# Designing a nanobody against a Micrococcales acyl-CoA thioester hydrolase

This site on a Micrococcales acyl-CoA thioester hydrolase poses a mixed chemical problem. An exposed strand edge offers backbone hydrogen bonds, while the neighboring helix and loop mingle hydrophobic side chains with polar groups. A binder has to cover the greasy surface without leaving buried polar atoms unpaired.

Target sequence: MSGDSAFGYPVDVRFFEVDSLGVVFNMWYLGWCDEAMSAYLEHLGHGYRTLRESGYDAVLRRAELDWVDSLQAFESARVRVRVEHIGSTSFRLGYDIERTSPGERDGQSCAHVSITYVCVTVADRAKAPIPLGLRTALEQDRSGQGVDPAVPARPTCG

Starting nanobody sequence: QVQLVESGGGVVQTGDSLMLSCTVSGHVSEDNIMGWFRQTPRKQREFVAAILSGINLMIYGNSVKGRFTVSRDNAKNMVYLRMNSLKPEDTAVYFCAVLFNPRLNVVIPENYDYWGQGTQVTVSS

Structure prediction before any mutation:
């Protein structure tokens, strides 16, 4: 029941994302997690625009990346997003980056990234409790173990 | 001019913990990447961990995830590697290194600009 039901965000490795050896350098893994996080929050109905319109932001406080294998130029991957922890003012998301390029290595895990976010007010960047709507969505996703990604909780504003 | 000196190696038993230190001298800023590698005879250097303290990012090799922790004290110019739940497979010479170009992959030893002399860690069965 695990893994395959988690929210997934597709990425394609671009030529400018690789170093001189044709291997993705590590900062792009963090960039992909940021893209996945944005899409994930939107999927939950609590995207960054909604959050900021409510006066809040979620900022990266800490990241840990467990590197397994390199992705190369023009390969494809998928970033699976899971809720690892929900605190008072912070939450931690896990990102499983797995290869989706056709071939023998399809489905191979490339990295796991664990990122702790802190909720802050937009006005003065002060630490703040996780807004109730976002907290509820994160709790529901964690307890449901892969709330169906095909039924996103879309924000009502456009 | 950069010098890196590792310390804290030794002989321990399976399951023990050990902390390695790396003293950093010369022009190395907190924004520069600090890495740990290890090497056994007849093998290439294996990536262990790296820290990009300016953005609070720690990167770990697959063989050490969940067991090792990298940290940095920029005020003391020290980089640390705490190794928990040590296994005989962790037996190696451990090297500290610095990488100045942030656009290079931290797991590739050839990308690093300066290296320490290494410290031996031996884990008995």
């Amino acid at each position: 029941m695990s893994g395959d039901s988690a929210f997934g965000y597709p990425v394609d490795v671009r030529f400018f994302e690789v170093d001189s050896l044709g291997v993705v350098f590590n900062m792009w893994y963090l960039g992909w997690c940021d893209e996945a996080m944005s899409a994930y929050l939107e999927h939950l109905g609590h995207g960054y625009r909604t959050l900021r319109e409510s006066g809040y932001d979620a900022v990266l406080r800490r990241a840990e990346l467990d590197w397994v294998d390199s992705l190369q130029a023009f390969e494809s991957a998928r970033v699976r997003v899971r809720v690892e922890h929900i605190g008072s003012t912070s939450f931690r998301l896990g990102y499983d980056i797995e290869r989706t390029s056709p071939g023998e290595r399809d489905g191979q895990s490339c990295a796991h990234v664990s990122i702790t976010y802190v909720c802050v007010t937009v006005a003065d960047r002060a630490k703040a409790p996780i807004p109730l709507g976002l907290r509820t969505a994160l709790e529901q996703d964690r307890s449901g173990q892969g709330v169906d990604p095909a039924v996103p909780a879309r924000p009502t504003c456009g | 001019q950069v010098q890196l000196v590792e310390s804290g190696g030794g002989v321990v038993q399976t399951g023990d913990s050990l902390m390695l230190s790396c003293t950093v001298s010369g022009h190395v800023s907190e924004d520069n990447i600090m890495g740990w590698f290890r090497q056994t005879p007849r093998k290439q250097r294996e990536f262990v961990a790296a820290i990009l303290s300016g953005i609070n990012l720690m990167i770990y090799g697959n063989s050490v995830k969940g067991r090792f922790t990298v940290s940095r004290d920029n005020a003391k110019n020290m980089v640390y590697l705490r190794m928990n739940s040590l296994k005989p497979e962790d037996t190696a010479v451990y090297f500290c290194a610095v990488l100045f170009n942030p656009r290079l992959n931290v797991v590739i030893p050839e990308n690093y600009d300066y290296w320490g002399q290494g410290t031996q860690v031996t884990v008995s069965s």

None of these binders has been made or assayed, so structures and binding effects alike are predictions. Numbering is sequential along each chain and follows no antibody scheme.

In the starting model, the nanobody's CDR2 and adjoining framework pair with the target strand from Arg61 to Trp67, while CDR3 reaches target Val24, Phe25 and Asn26. Every mutation is in the binder. Each mutant is built on and compared with the reference, the best design so far.

## Leu57→Val

Leu57, in CDR2, rests against target Leu30 and Ala63. Benchmarked against the reference, the valine mutant ranks lower for predicted binding, so leucine stays. The model cannot place the mutant reliably, but valine may be too short to reach both target residues.

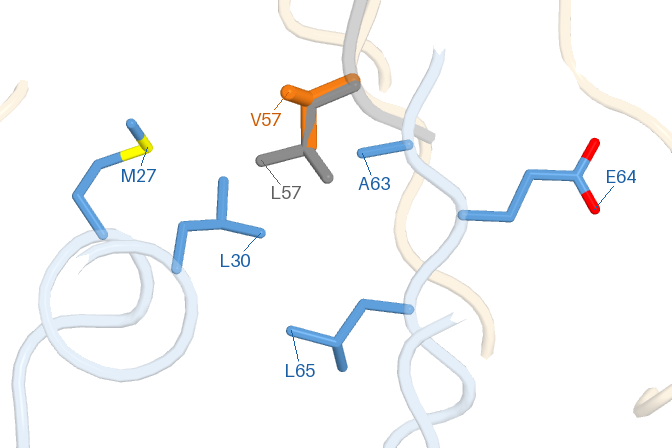
Leu57→Val, with the old side chain gray, the new one orange, and target residues including Leu30 and Ala63 blue. These views use one predicted model apiece and draw its polar contacts as dashes; only those that persist from model to model count as bonds in the text.

## Leu57→Thr

Threonine replaces the same leucine beside target Leu30 and Ala63. The prediction comes out worse than for the reference, and the mutation is dropped. No dependable pose emerges, though a short side chain with a hydroxyl plausibly suits this hydrophobic patch poorly.

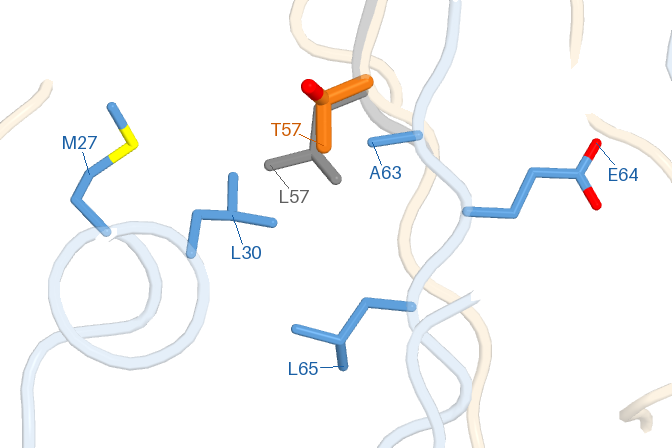
Leu57→Thr beside target Met27, Leu30, Ala63 and Leu65.

## Asn56→Gly

Binder Asn56 hydrogen-bonds to the target backbone at Arg61 and Ala63 and leans on target Arg62. Relative to the reference, glycine weakens the modelled association, so asparagine stays. The new geometry is uncertain; removing the side chain may both cost contacts and loosen the paired backbone.

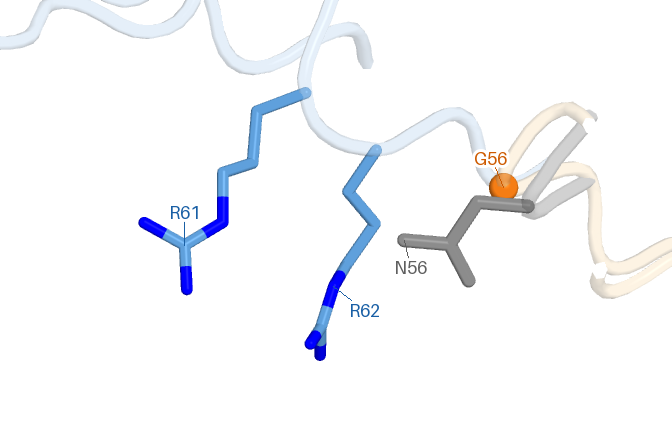
Asn56→Gly beside target Arg61 and Arg62.

## Leu57→Pro

Proline takes the place of the leucine touching target Leu30 and Ala63. With it, the predicted complex is weaker, and the reference stands. There is no trustworthy pose, but proline lacks a backbone NH and could distort the pairing strand.

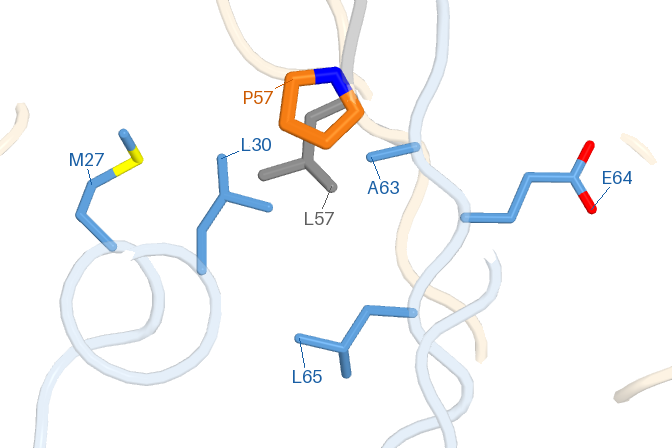
Leu57→Pro overlaid on the reference pose, near target Leu30 and Ala63.

## Leu52→Ile + Ile55→Ser + Leu57→Thr

In CDR2, Leu52 has no steady target contact, Ile55 touches target Met27, and Leu57 meets target Leu30 and Ala63. We expect weaker binding than the reference's, and none of the mutations is kept. The new contacts are unresolved. Leu57→Thr is unfavorable alone and may account for the loss.

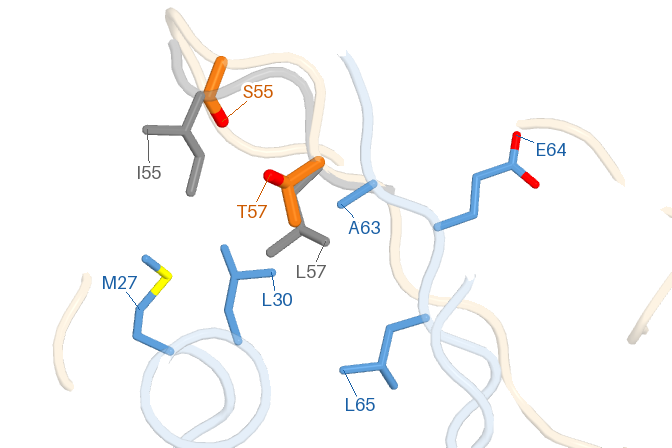
Ile55→Ser + Leu57→Thr overlaid on the reference pose, near target Met27, Leu30 and Ala63.

## Leu57→Trp

Tryptophan brings a double ring to where leucine meets target Leu30 and Ala63. This mutant ranks below the reference for predicted binding and is set aside. Its placement is unclear, but the indole may be too bulky for the space between helix and strand.

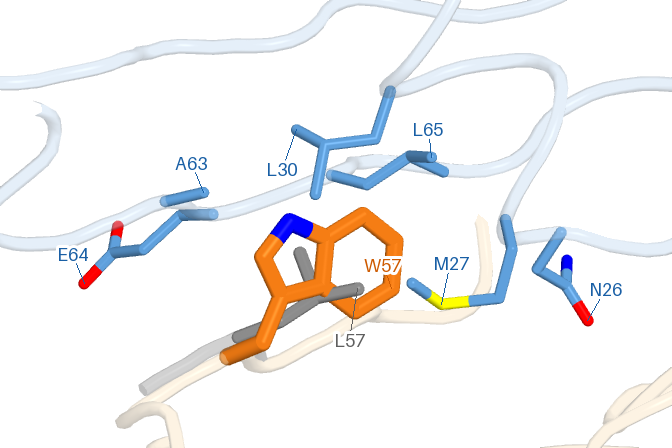
Leu57→Trp overlaid on the reference pose, near target Asn26, Leu30, Ala63 and Leu65.

## Leu57→Tyr

Tyrosine substitutes a phenol for the leucine against target Leu30 and Ala63. Computed binding is worse than the reference's, so leucine remains. Without a reliable pose the cause is conjecture, but the hydroxyl may be crowded or buried without a partner.

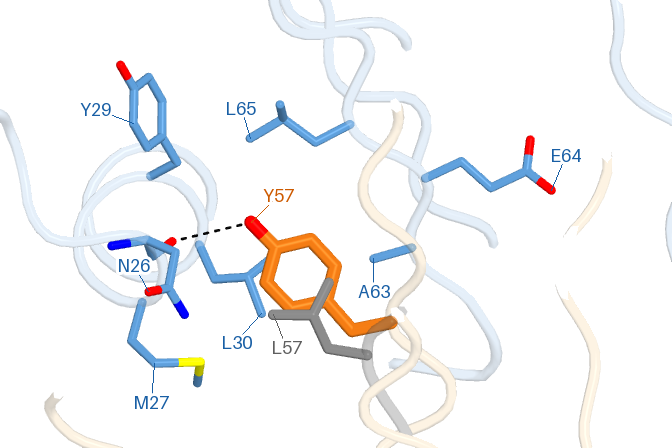
Leu57→Tyr beside target Asn26, Tyr29, Leu30 and Leu65.

## Leu52→Trp

Binder Leu52 makes no consistent contact with the target. Tryptophan leaves the predicted association about the same and is not adopted. Its ring reaches target Met27, while binder Asn105 loses its packing against target Phe25, so gain and loss may cancel.

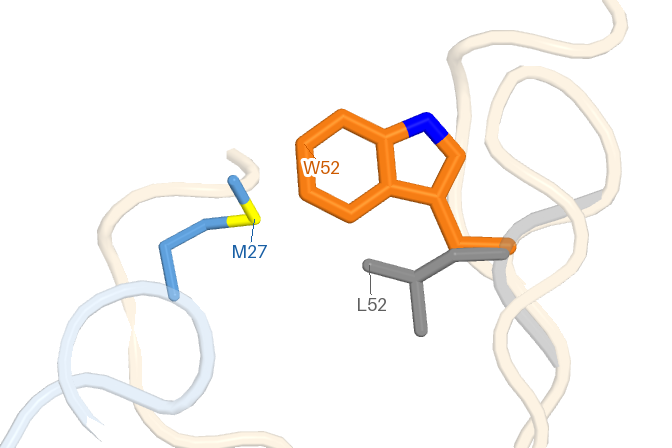
Leu52→Trp beside target Met27.

## Ile55→Thr + Leu57→Ser + Asn105→Arg

Binder Ile55 and Leu57 cover target Met27, Leu30 and Ala63. In CDR3, Asn105 hydrogen-bonds to the backbone of target Val24 and touches target Phe25. When these mutations are introduced, the modelled complex is weaker, and the reference stands. No pose is well defined. Lost hydrophobic cover in CDR2 is a plausible cause, though arginine's effect cannot be separated.

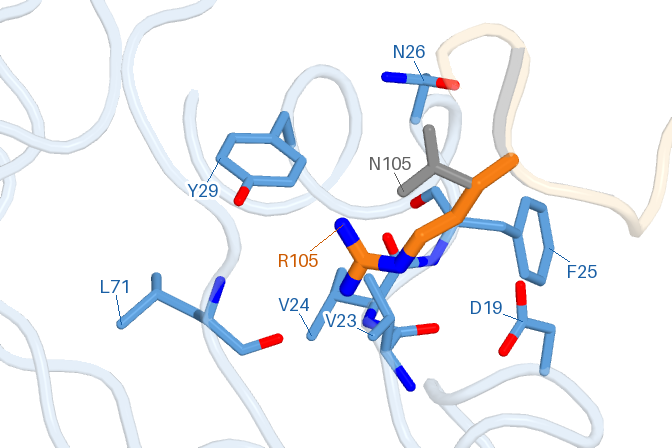
Asn105→Arg overlaid on the reference pose, near target Asp19, Val24 and Phe25.

## Arg103→Leu + Leu104→Gly

In CDR3, Arg103 lies against target Phe25, and Leu104 only grazes target Phe25 and Asn26. We expect this mutant to bind more strongly, and it becomes the reference.

Binder Leu103 keeps the contact with target Phe25, Gly104 still brushes that ring, and Asn105 no longer packs against it. Leucine may cover the aromatic surface without the cost of desolvating a charge, and glycine may let the loop turn more easily. Neither mutation is tried alone.

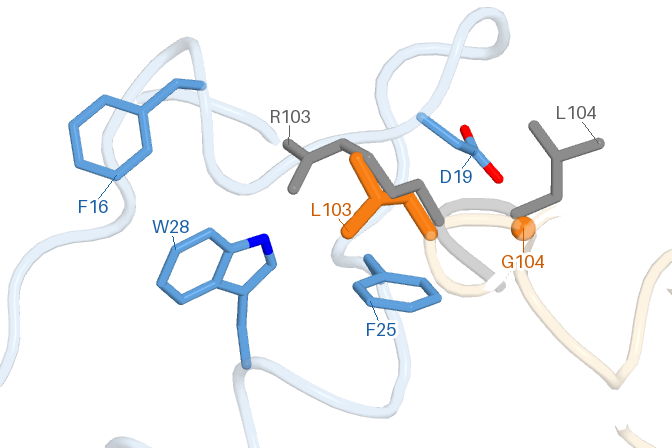
Arg103→Leu + Leu104→Gly beside target Phe16, Asp19, Phe25 and Trp28.

## Met58→Tyr + Pro102→Leu + Asn105→His

Binder Met58 lies across target Arg62 and Glu64 and pairs with the target backbone at Ala63 and Leu65. Binder Pro102 skims target Met27, and Asn105 bonds to the backbone of target Val24. Against the reference, the mutant ranks lower for predicted binding and is dropped.

Tyr58 retains methionine's contacts and adds a hydrogen bond to target Arg62, while Leu102 has no steady partner. His105 trades the backbone bond for one to target Asn26 and touches target Trp67. These contacts do not readily explain the decline.

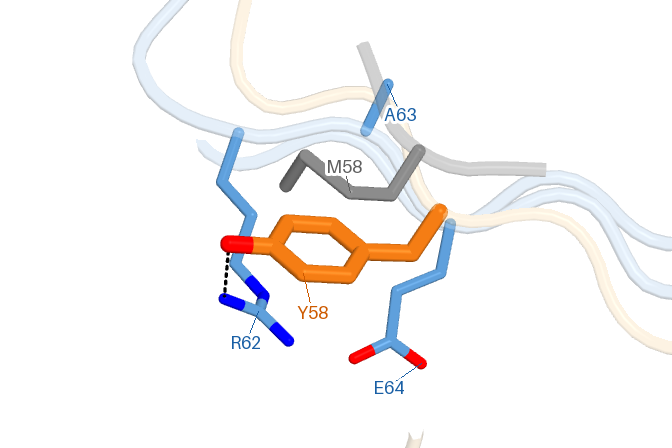
Met58→Tyr beside target Arg62, Ala63 and Glu64.

## Ile59→Thr + Pro102→Phe + Val107→Ile

Binder Ile59 contacts target Asn26 and Leu65, Pro102 grazes target Met27, and Val107 rests on target Trp67. The prediction is far worse than for the reference, which is retained. The mutant cannot be placed with confidence. Added polarity at binder position 59 or a reshaped CDR3 could be responsible.

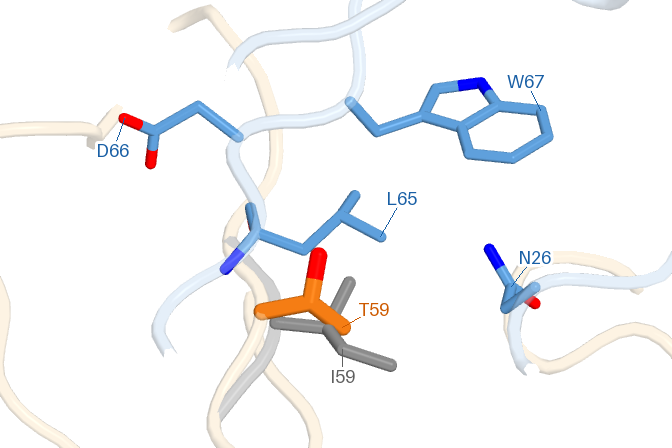
Ile59→Thr overlaid on the reference pose, near target Asn26, Leu65 and Trp67.

## Leu57→Phe

Phenylalanine replaces the leucine lying against target Leu30 and Ala63. It strengthens the predicted association, and this mutant becomes the reference.

The ring keeps both contacts and also reaches target Leu65, while the backbone of binder Gly104 gains a hydrogen bond to target Asn26. Phenylalanine probably fills the hydrophobic space more fully than leucine, without tyrosine's hydroxyl or tryptophan's width.

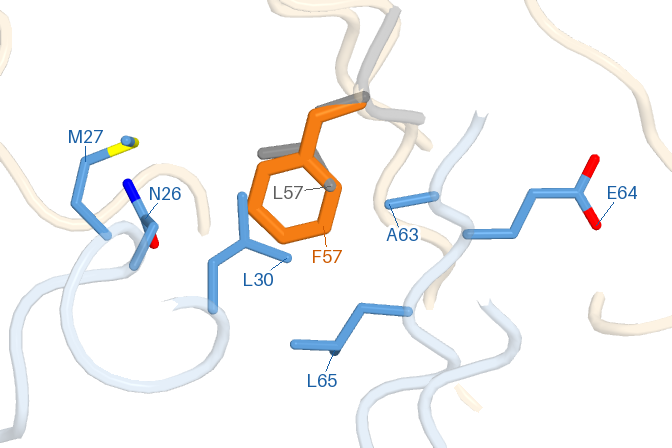
Leu57→Phe beside target Asn26, Leu30, Ala63 and Leu65.

## Ile55→Thr + Pro102→Gly + Asn111→Arg

Binder Ile55 covers target Met27, which Pro102 only brushes, and binder Asn111 lightly touches target Asp19. With these mutations, the modelled complex is much weaker, and none is kept. No credible pose shows why, though lost hydrophobic contact and a floppier CDR3 are candidates.

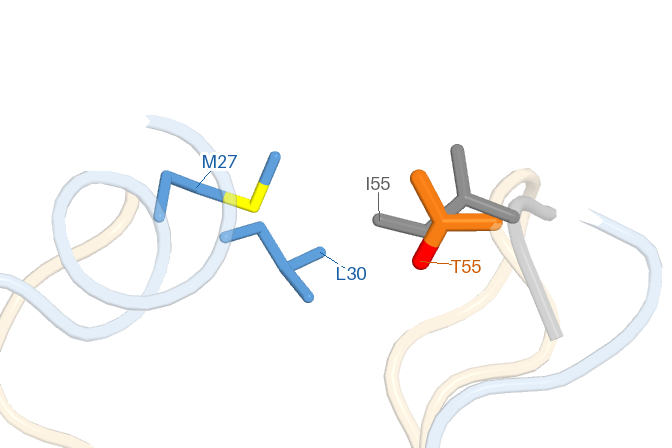
Ile55→Thr overlaid on the reference pose, near target Met27 and Leu30.

## Phe57→Ala + Met58→Phe + Val106→Glu

Binder Phe57 sits among target Leu30, Ala63 and Leu65, and Met58 spans target Arg62 and Glu64. Binder Val106 touches target Asn26 and bonds to it through its own backbone. We expect far weaker binding than the reference's, so the mutant is discarded.

Ala57 scarcely reaches target Leu30 and Ala63, whereas Phe58 preserves methionine's contacts and Glu106 still touches and hydrogen-bonds to target Asn26. Binder Asn56, Leu103 and Gly104 lose contacts with target Arg62, Phe25 and Asn26, respectively. Emptying the hydrophobic space likely contributes, but that change is not isolated.

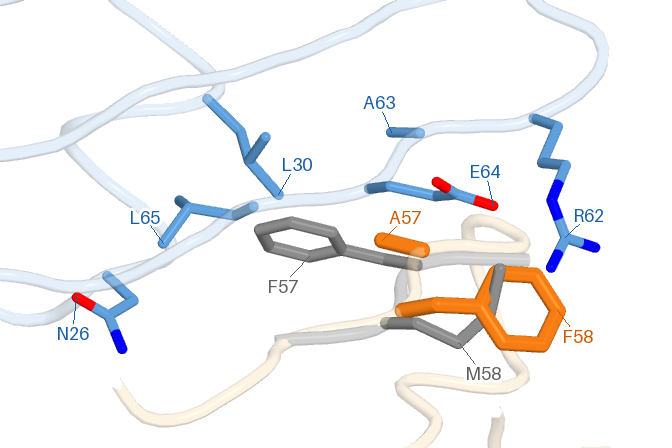
Phe57→Ala + Met58→Phe beside target Leu30, Arg62, Glu64 and Leu65.

## Ile33→Phe

Ile33, in CDR1, has no stable target contact. Benchmarked against the reference, the phenylalanine mutant ranks higher for predicted binding and is carried forward.

Phe33 meets target Asn26, and binder Lys65 gains a salt bridge to target Asp66. The longer side chain probably closes a gap that isoleucine cannot span.

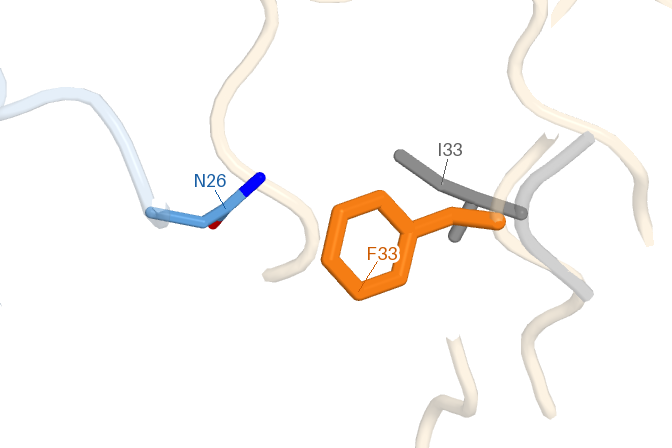
Ile33→Phe beside target Asn26.

## Leu52→Asn + Gly54→Ala + Asn105→Ser

Binder Leu52 now grazes target Met27, and Gly54 has no steady contact. Binder Asn105 touches target Val23 and bonds to the backbone of target Val24. Computed binding is better than the reference's, and all three mutations are kept.

Neither Asn52 nor Ala54 engages the target consistently, and Ser105 keeps only the contact with target Val23. Binder Asn62 gains packing against target Val68, while the salt bridge from binder Lys65 disappears. These contacts leave the improvement unexplained.

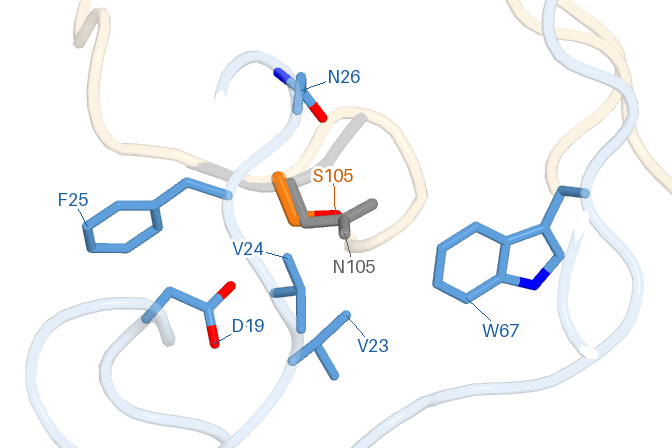
Asn105→Ser beside target Val23, Val24, Phe25 and Asn26.

## The resulting design

The best design carries Ile33→Phe + Leu52→Asn + Gly54→Ala + Leu57→Phe + Arg103→Leu + Leu104→Gly + Asn105→Ser. Its predicted binding is far better than the starting nanobody's, with moderate confidence in the modelled interface.

Final sequence: QVQLVESGGGVVQTGDSLMLSCTVSGHVSEDNFMGWFRQTPRKQREFVAAINSAINFMIYGNSVKGRFTVSRDNAKNMVYLRMNSLKPEDTAVYFCAVLFNPLGSVVIPENYDYWGQGTQVTVSS

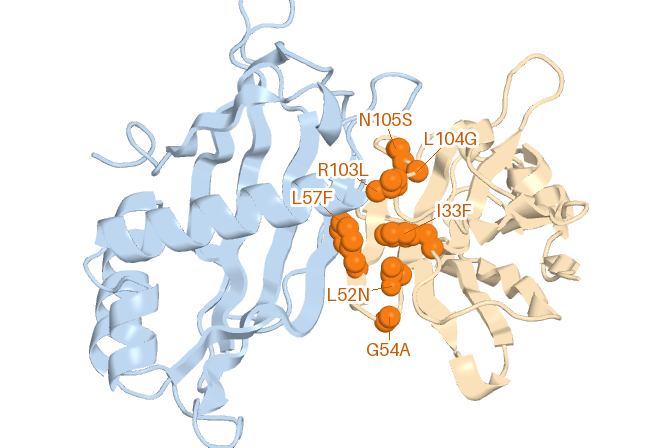
The final complex, with the target pale blue, the binder pale orange and the mutated side chains as orange spheres.

## What this target wants

The predictions favor a binder that pairs with the target's strand edge through the backbone of binder residues 56, 58, 60 and 62, with hydrophobic side chains alongside. Binder Phe57 is central, finally touching target Asn26, Met27, Leu30, Ala63 and Leu65, and is flanked by binder Ile55 and Ile59.

They also favor surrounding target Asn26 with binder Phe33 and backbone hydrogen bonds from binder Gly104 and Val106. In CDR3, aliphatic Leu103, Val107 and Ile108 cover target Phe25, Trp67 and Leu21, respectively, while binder Asn111 hydrogen-bonds to target Asp19.

The predictions disfavor glycine at binder position 56 and short or polar residues, proline, tyrosine or tryptophan at 57. Every mutant that replaces binder Pro102 or makes Ile55 or Ile59 polar also fares worse, although always alongside other mutations.